The target is the protein-tyrosine-phosphatase MKP1 from Arabidopsis thaliana.

Target sequence: ECSKVADHIYVGGDAVAKDKSILKNNGITHILNCVGFICPEYFKSDFCYRSLWLQDSPSEDITSILYDVFDYFEDVREQSGRIFVHCCQGVSRSTSLVIAYLMWREGQSFDDAFQYVKSARGIADPNMGFACQLLQCQKRVHA

Starting antibody Fv, with heavy and light chains each numbered sequentially: VH: EVQLVESGGGLVQPGRSLRLSCTASGFTFGDYAMDWVRQAPGKGLEWVAEIRSKAYHYITYYAESVKGRFTISRDDSKSIVYLQMNSLRTEDTALYYCTRERYSQWYFDYWGKGTTVTVSS VL: DIQMTQSPSSVSASVGDRVTITCRASDSIKNYLNWYQQKPGKAPKLLIYKASSLQSGVPSRFSGSGSGTDFTLTISSLQPEDFASYFCQQGQNTPYTFGGGTKVEME

The predicted pose of the binder on its target:
Amino acid sequence: ECSKVADHIYVGGDAVAKDKSILKNNGITHILNCVGFICPEYFKSDFCYRSLWLQDSPSEDITSILYDVFDYFEDVREQSGRIFVHCCQGVSRSTSLVIAYLMWREGQSFDDAFQYVKSARGIADPNMGFACQLLQCQKRVHA
Amino acid sequence: EVQLVESGGGLVQPGRSLRLSCTASGFTFGDYAMDWVRQAPGKGLEWVAEIRSKAYHYITYYAESVKGRFTISRDDSKSIVYLQMNSLRTEDTALYYCTRERYSQWYFDYWGKGTTVTVSS
Amino acid sequence: DIQMTQSPSSVSASVGDRVTITCRASDSIKNYLNWYQQKPGKAPKLLIYKASSLQSGVPSRFSGSGSGTDFTLTISSLQPEDFASYFCQQGQNTPYTFGGGTKVEME
């Protein structure tokens, strides 16, 4: 399932990531692959790819890469593009990055950003470590 | 004040190995991806390898021409990036530049002066 | 892999001339095109990133334009220090690839 979770941001799992027609039909121009150690960059001639190696583990540090991710999301928005952010199932890793972006860009609390993403993608469920990290960095990203 | 200083180049026979080093200063080394780019005599530029920062789990990428023979690595405590070059070929002869890259930017904003590798019989 | 074709391979010009260099990608690279200047015996220096953004410290006579597959570097009024080789580079996907270069020489 490919879910639009913000104006230029779409979220899904690997099943969507490997389906060119779904990506094209949603006007995707850029892909953020959170699981580069599992999923290849399927369509490099069609889309701009950036890959991360994020494990869905409470011990995985996502806060150190957030501003790079925000910069990429903003670069896509400034180009009037659409970015597809995926992990395996589109539940924890990809949604956590989008939640963080909404906190930064819109000034939303973690809870408000999470509810916003969850209303668009009901299976969104950051692991407890990611949730704790985003809560802990909330003041920093709102600065 | 950003400085990248390469070393370890030299003259070597085909099939042998060399290890290049690049010492970085003037920036927070651990926040940046580091790359090697080479330039054969009188030729254009060829990207060789990339290693990402610790935040990105030190992910590496290689040009197809060097994959399996070259290994990029880094020591963040010393602010050094390395290029281990095995099974060298005459076509590896080039000036090797160390460059700095930030993940989301994908351009090379600072370059060292390079170190020369000559592979000949 | 994305191939970058750069033209011309060389241009003879005089101080004060407007110089235009083009770069073509084999696939769309959106705006992920960078330009470098290399003087003889020196390392390349970044001029333009993301097609049109000027690197800090680079004179405003340098400008970049284009998107997709076709890109242009323009020097509006050539200065003596601008005689050098210029390279484009795509940053969309690995392997990062460079154009073949354009040598700007004194007429």

Every structure and effect on binding here is computed, not measured, and reflects how a structure prediction model judges the interface.

Trial 1 changes light Tyr32 to Glu, which, per the model, probably impairs recognition of the target severely. In CDR-L1, the tyrosine hydrogen-bonds to target His30, Asp75 and Gln79 and rests against Cys48. With glutamate, the model finds no reliable binding pose. Losing the ring and placing a negative charge near target Asp75 are both plausible causes. The starting design remains the parent sequence.

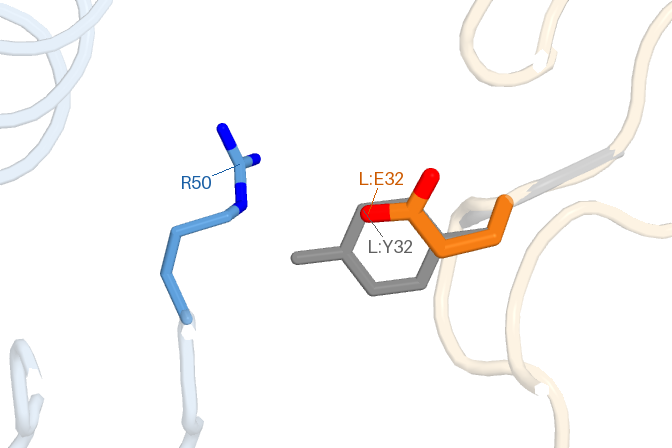
Light Tyr32 to Glu is shown with the old binder laid onto the new pose, the old side chain in gray, the new in orange and target Arg50 in blue. Here and below, any dashes link polar atoms that lie close in one sampled model; the text follows the consensus of the predictions, so the two can differ.

Trial 2 pairs heavy Ile59 to Val with light Lys30 to Arg, and predicted binding rises. In CDR-H2, valine packs against target Trp53 as isoleucine does. In CDR-L1, lysine lies against target Thr29, His30 and Cys48, whereas arginine keeps the Cys48 contact and hydrogen-bonds to the backbone of Thr29 and Asp46. Light Asn93 loses its bond to the target Phe47 backbone. Arginine's guanidinium group may suit these backbone carbonyls, though neither edit is tested alone. Both enter the parent sequence.

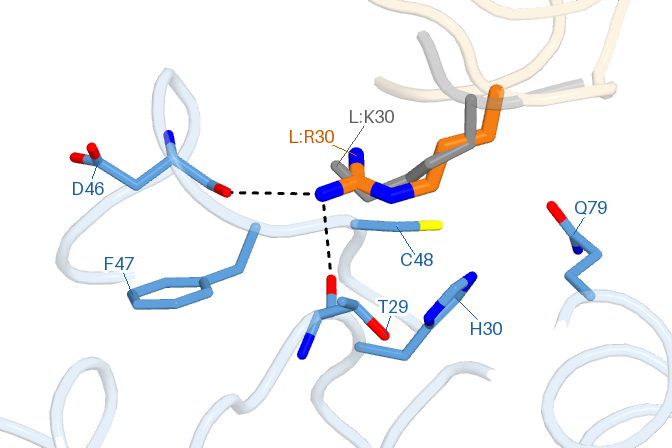
Light Lys30 to Arg is shown with target Thr29, His30, Asp46 and Cys48.

Carrying heavy Trp106 to His and light Asn93 to Glu, the modelled complex of trial 3 appears far less stable than that of the parent sequence. The CDR-H3 tryptophan leans on target Arg50, while the CDR-L3 asparagine bonds to the backbone of target Lys44 and Tyr49. The variant cannot be placed with confidence. Histidine offers less surface, and glutamate cannot donate hydrogen bonds as an amide does, so either could be responsible. Neither is kept.

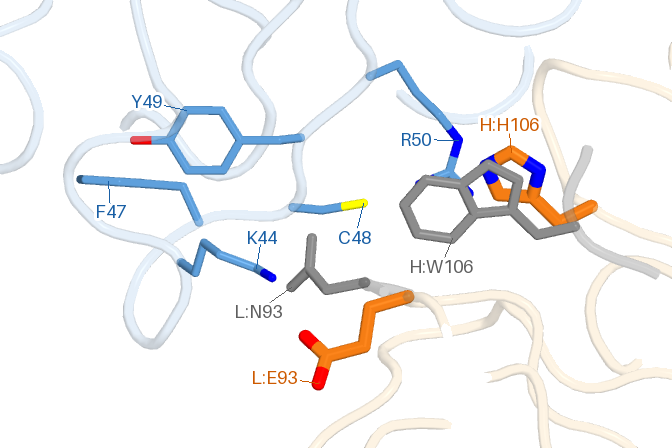
Heavy Trp106 to His and light Asn93 to Glu are shown with target Lys44, Tyr49 and Arg50.

With light Arg30 to Lys and light Asn31 to Trp, the binder in trial 4 is expected to fall far short of the parent sequence. These edits remove the arginine that bonds to the target backbone and an amide that bonds to target Gln79, and no dependable pose emerges. Tryptophan may be too bulky here, but its effect is not isolated. Both edits are dropped.

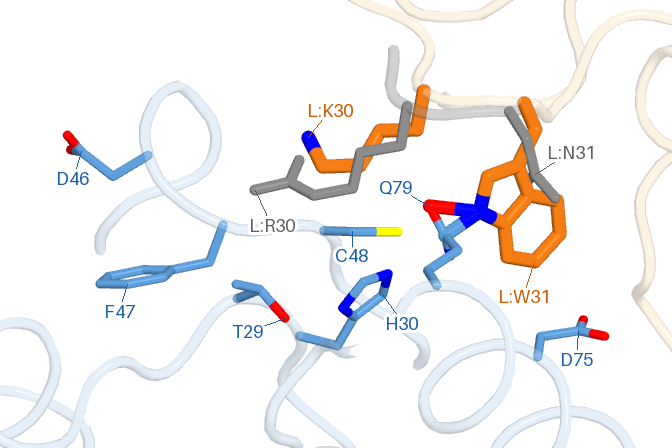
Light Arg30 to Lys and Asn31 to Trp are shown with target Thr29, Asp46, Asp75 and Gln79.

Trial 5 combines light Arg30 to Lys with light Lys50 to Met, and the model suggests greatly impaired recognition. Light Lys50, in CDR-L2, only grazes target Asp75 in the parent sequence, although they form a salt bridge in the starting design. The variant's placement is uncertain. A positive charge near that aspartate may matter even without close contact. The parent sequence stands.

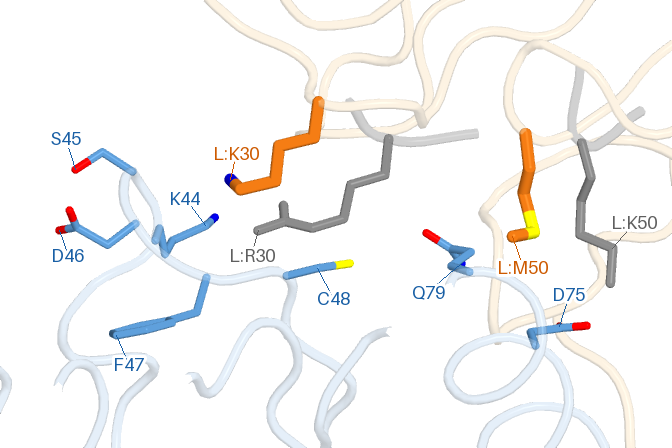
Light Arg30 to Lys and Lys50 to Met are shown with target Asp46, Cys48 and Asp75.

Given heavy Ala55 to Val and light Arg30 to Lys in trial 6, predicted binding drops sharply. The CDR-H2 alanine just brushes target Ser64 and Ile65, and the variant yields no trustworthy pose, so the contacts do not explain the loss. Trials 4 to 6 share the return to lysine, which prevents blaming their other edits alone. Yet the starting design docks with that lysine, so it may not be the whole cause. Neither edit is retained.

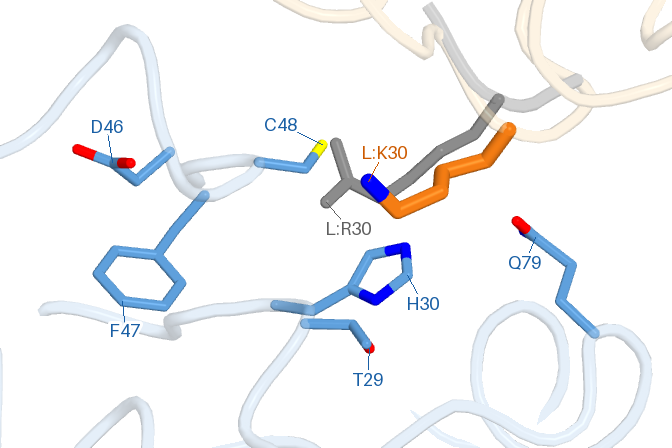
Light Arg30 to Lys is shown with target Thr29, His30, Asp46 and Cys48.

Trial 7 introduces light Asn31 to Glu and light Tyr32 to His, and the computed complex appears much less stable. Both original residues bond to target Gln79, with the tyrosine also engaging His30 and Asp75. No convincing arrangement replaces this network. Histidine may lack tyrosine's reach, and glutamate may be repelled by target Asp75. Both edits are discarded.

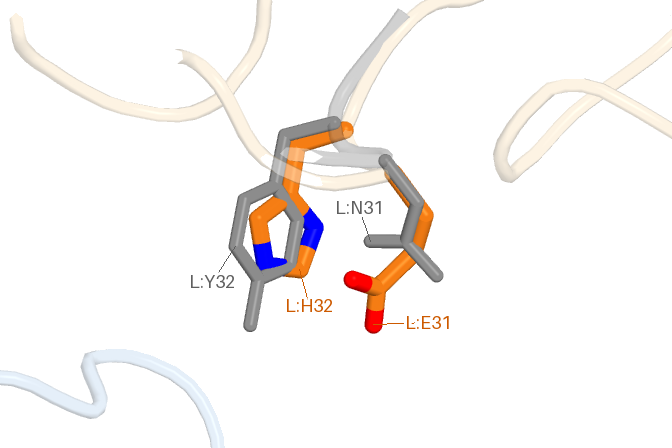
Light Asn31 to Glu and Tyr32 to His are shown with the old binder laid onto the new pose and no target residue near enough to draw.

With heavy Trp106 to Tyr and light Gln92 to Tyr, the binder in trial 8 is predicted to outbind the parent sequence. Heavy Tyr106 preserves the packing against target Arg50. In CDR-L3, light Tyr92 keeps glutamine's contact with target Cys48 and its backbone bond to Arg50, adding packing against Phe47 and a bond to the Cys48 backbone. Light Arg30 trades its bond to target Asp46 for bonds to Gln79. The added aromatic surface may help, although the edits cannot be credited separately. Both are carried forward.

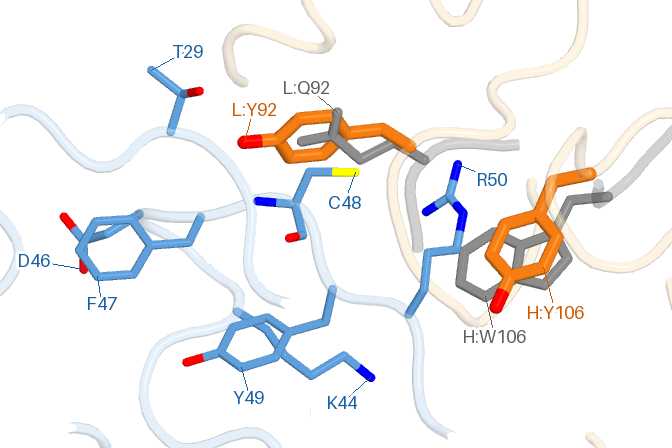
Light Gln92 to Tyr and heavy Trp106 to Tyr are shown with target Phe47, Cys48 and Arg50.

Trial 9 changes heavy Ser104 to Arg and light Lys50 to Asp, which by the model's estimate probably weakens recognition severely. In the parent sequence, the CDR-H3 serine hydrogen-bonds to target Asp71, and the lysine forms a salt bridge with target Asp75. The variant has no well-defined pose. Aspartate would plausibly turn that attraction into repulsion, and the long, charged arginine may also fit poorly. Neither is adopted.

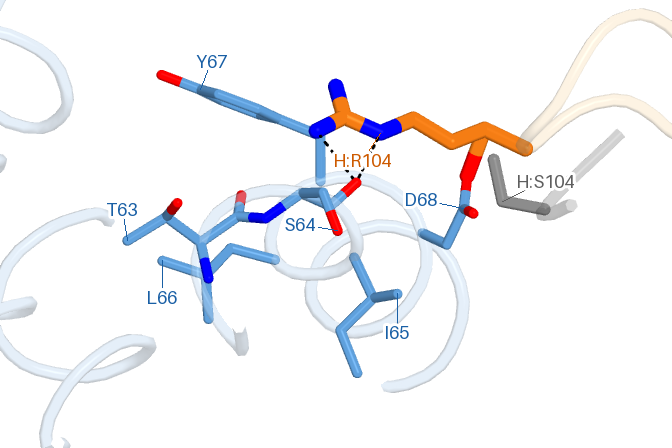
Heavy Ser104 to Arg is shown with target Thr63 through Asp68, with the old binder laid onto the new pose.

Given light Gly91 to Gln in trial 10, computed binding drops. This CDR-L3 position bonds to target Arg50 through its backbone both before and after. Elsewhere, heavy Tyr106 gains contact with target Asp75, but heavy Arg52 and light Arg30 lose their bonds to the backbone of target Ser51 and Gln79, respectively. The added side chain seems to shift the interface without making a contact of its own. Glycine stays.

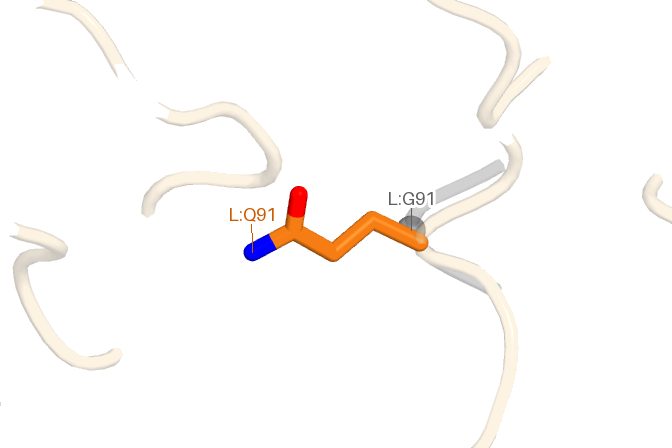
Light Gly91 to Gln is shown with no target residue near enough to draw.

Carrying heavy Ser104 to Phe and light Asp27 to Gln, the modelled complex of trial 11 appears more stable than that of the parent sequence. In place of serine's bond to target Asp71, phenylalanine nestles between Arg50 and Leu52 on a target strand and Asp68, Val69 and Tyr72 on a helix, while its backbone bonds to Arg50. In CDR-L1, glutamine bonds to the target Ser45 backbone, where aspartate has no lasting contact. Filling a largely hydrophobic hollow is a likely contributor, though not an isolated one. Both edits join the parent sequence.

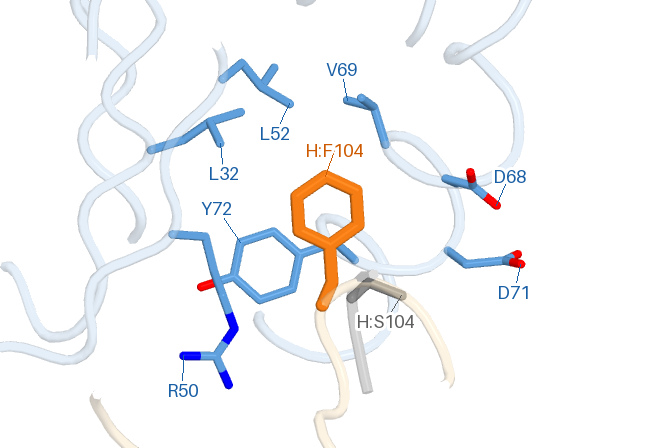
Heavy Ser104 to Phe is shown with target Arg50, Leu52, Asp68, Val69 and Tyr72.

With heavy Arg52 to Tyr and heavy Phe104 to Met, the binder in trial 12 is expected to underperform the parent sequence slightly. In CDR-H2, arginine's bond to the target Ser51 backbone gives way to tyrosine packing against Trp53. Methionine keeps phenylalanine's contacts except that with target Asp68. A long hydrophobic side chain thus seems a fair substitute, and new packing around target Trp53 may offset some of the loss. The edits are set aside.

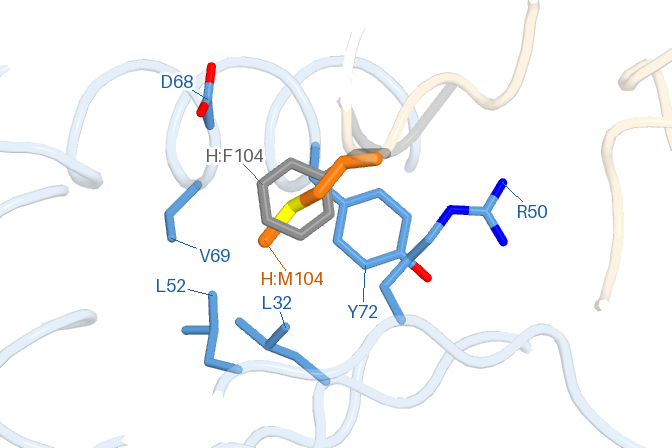
Heavy Phe104 to Met is shown with target Arg50, Leu52, Asp68, Val69 and Tyr72.

Trial 13 changes heavy Tyr106 to Asp and light Gln27 to Val, which, per the model, probably leaves recognition intact. Aspartate still lies against target Arg50 and adds a salt bridge to it, while valine gives up the bond to target Ser45. Heavy Arg102 also gains a salt bridge with target Asp68. Gains and losses may cancel, and a ring at heavy position 106 seems dispensable in this setting. The parent sequence is unchanged.

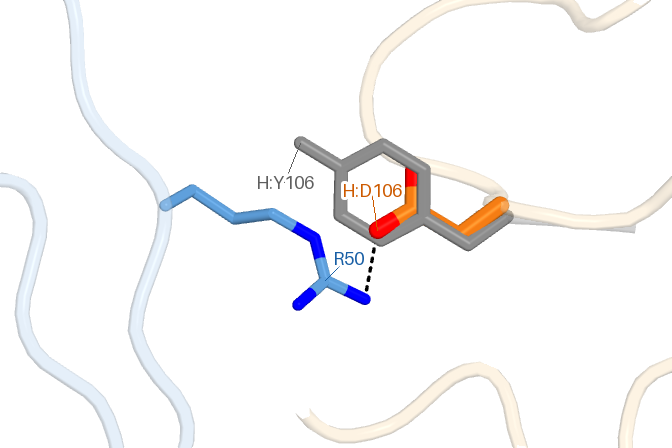
Heavy Tyr106 to Asp is shown with target Arg50.

Given heavy Phe104 to Val and heavy Tyr106 to Trp in trial 14, predicted binding falls. Valine keeps the backbone bond to target Arg50 and touches Asp68 and Tyr72, but no longer packs against Arg50, Leu52 or Val69. Tryptophan rests on target Arg50 as tyrosine does. An underfilled hollow is the likelier explanation, though the edits are not separated. Neither is kept.

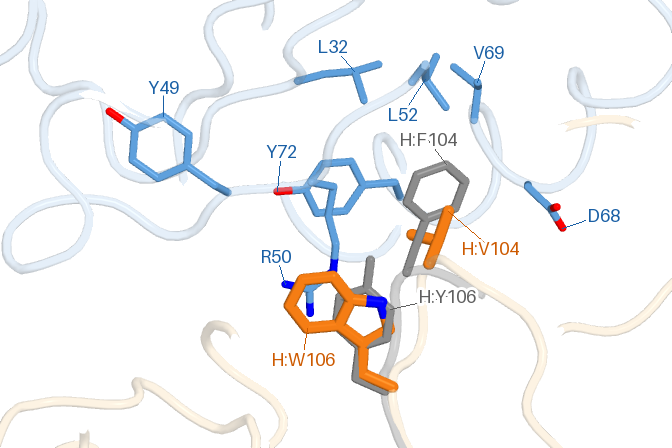
Heavy Phe104 to Val and Tyr106 to Trp are shown with target Arg50, Leu52, Val69 and Tyr72.

The best design overall comes from trial 11 and is predicted to bind far better than the starting design. It carries heavy Val59, Phe104 and Tyr106, and light Gln27, Arg30 and Tyr92.

Final sequence: VH: EVQLVESGGGLVQPGRSLRLSCTASGFTFGDYAMDWVRQAPGKGLEWVAEIRSKAYHYVTYYAESVKGRFTISRDDSKSIVYLQMNSLRTEDTALYYCTRERYFQYYFDYWGKGTTVTVSS VL: DIQMTQSPSSVSASVGDRVTITCRASQSIRNYLNWYQQKPGKAPKLLIYKASSLQSGVPSRFSGSGSGTDFTLTISSLQPEDFASYFCQQGYNTPYTFGGGTKVEME

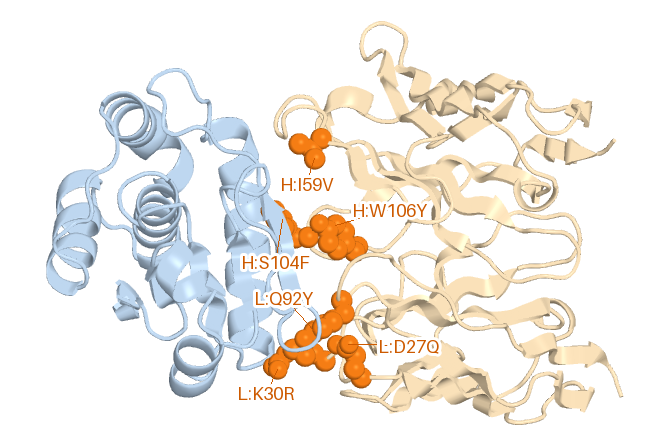
The final complex is shown with the target in pale blue, the binder in pale orange and the side chains that differ from the start as orange spheres.

Against MKP1, the predictions favor a binder that covers both the target strand around Arg50 and the helix face from Asp68 to Gln79. On the heavy chain, they favor a large hydrophobic residue at 104, preferably phenylalanine, and a partner for target Arg50 at 106, where tyrosine or aspartate serves. Heavy Tyr56 and His57 engage target Asp68, Trp53 and Glu60, but no trial tests alternatives.

On the light chain, they favor arginine at 30 and tyrosine at 32 for hydrogen bonding, lysine at 50 opposite target Asp75, glycine at 91, tyrosine at 92 against target Phe47 and Cys48, and an amide at 93 for the target backbone. They disfavor a short side chain at heavy 104, added bulk at light 91, and acidic residues at light 31, 32, 50 and 93. Only the preferences at light 32 and 91 rest on single edits, so the others, inferred from paired edits, are less certain.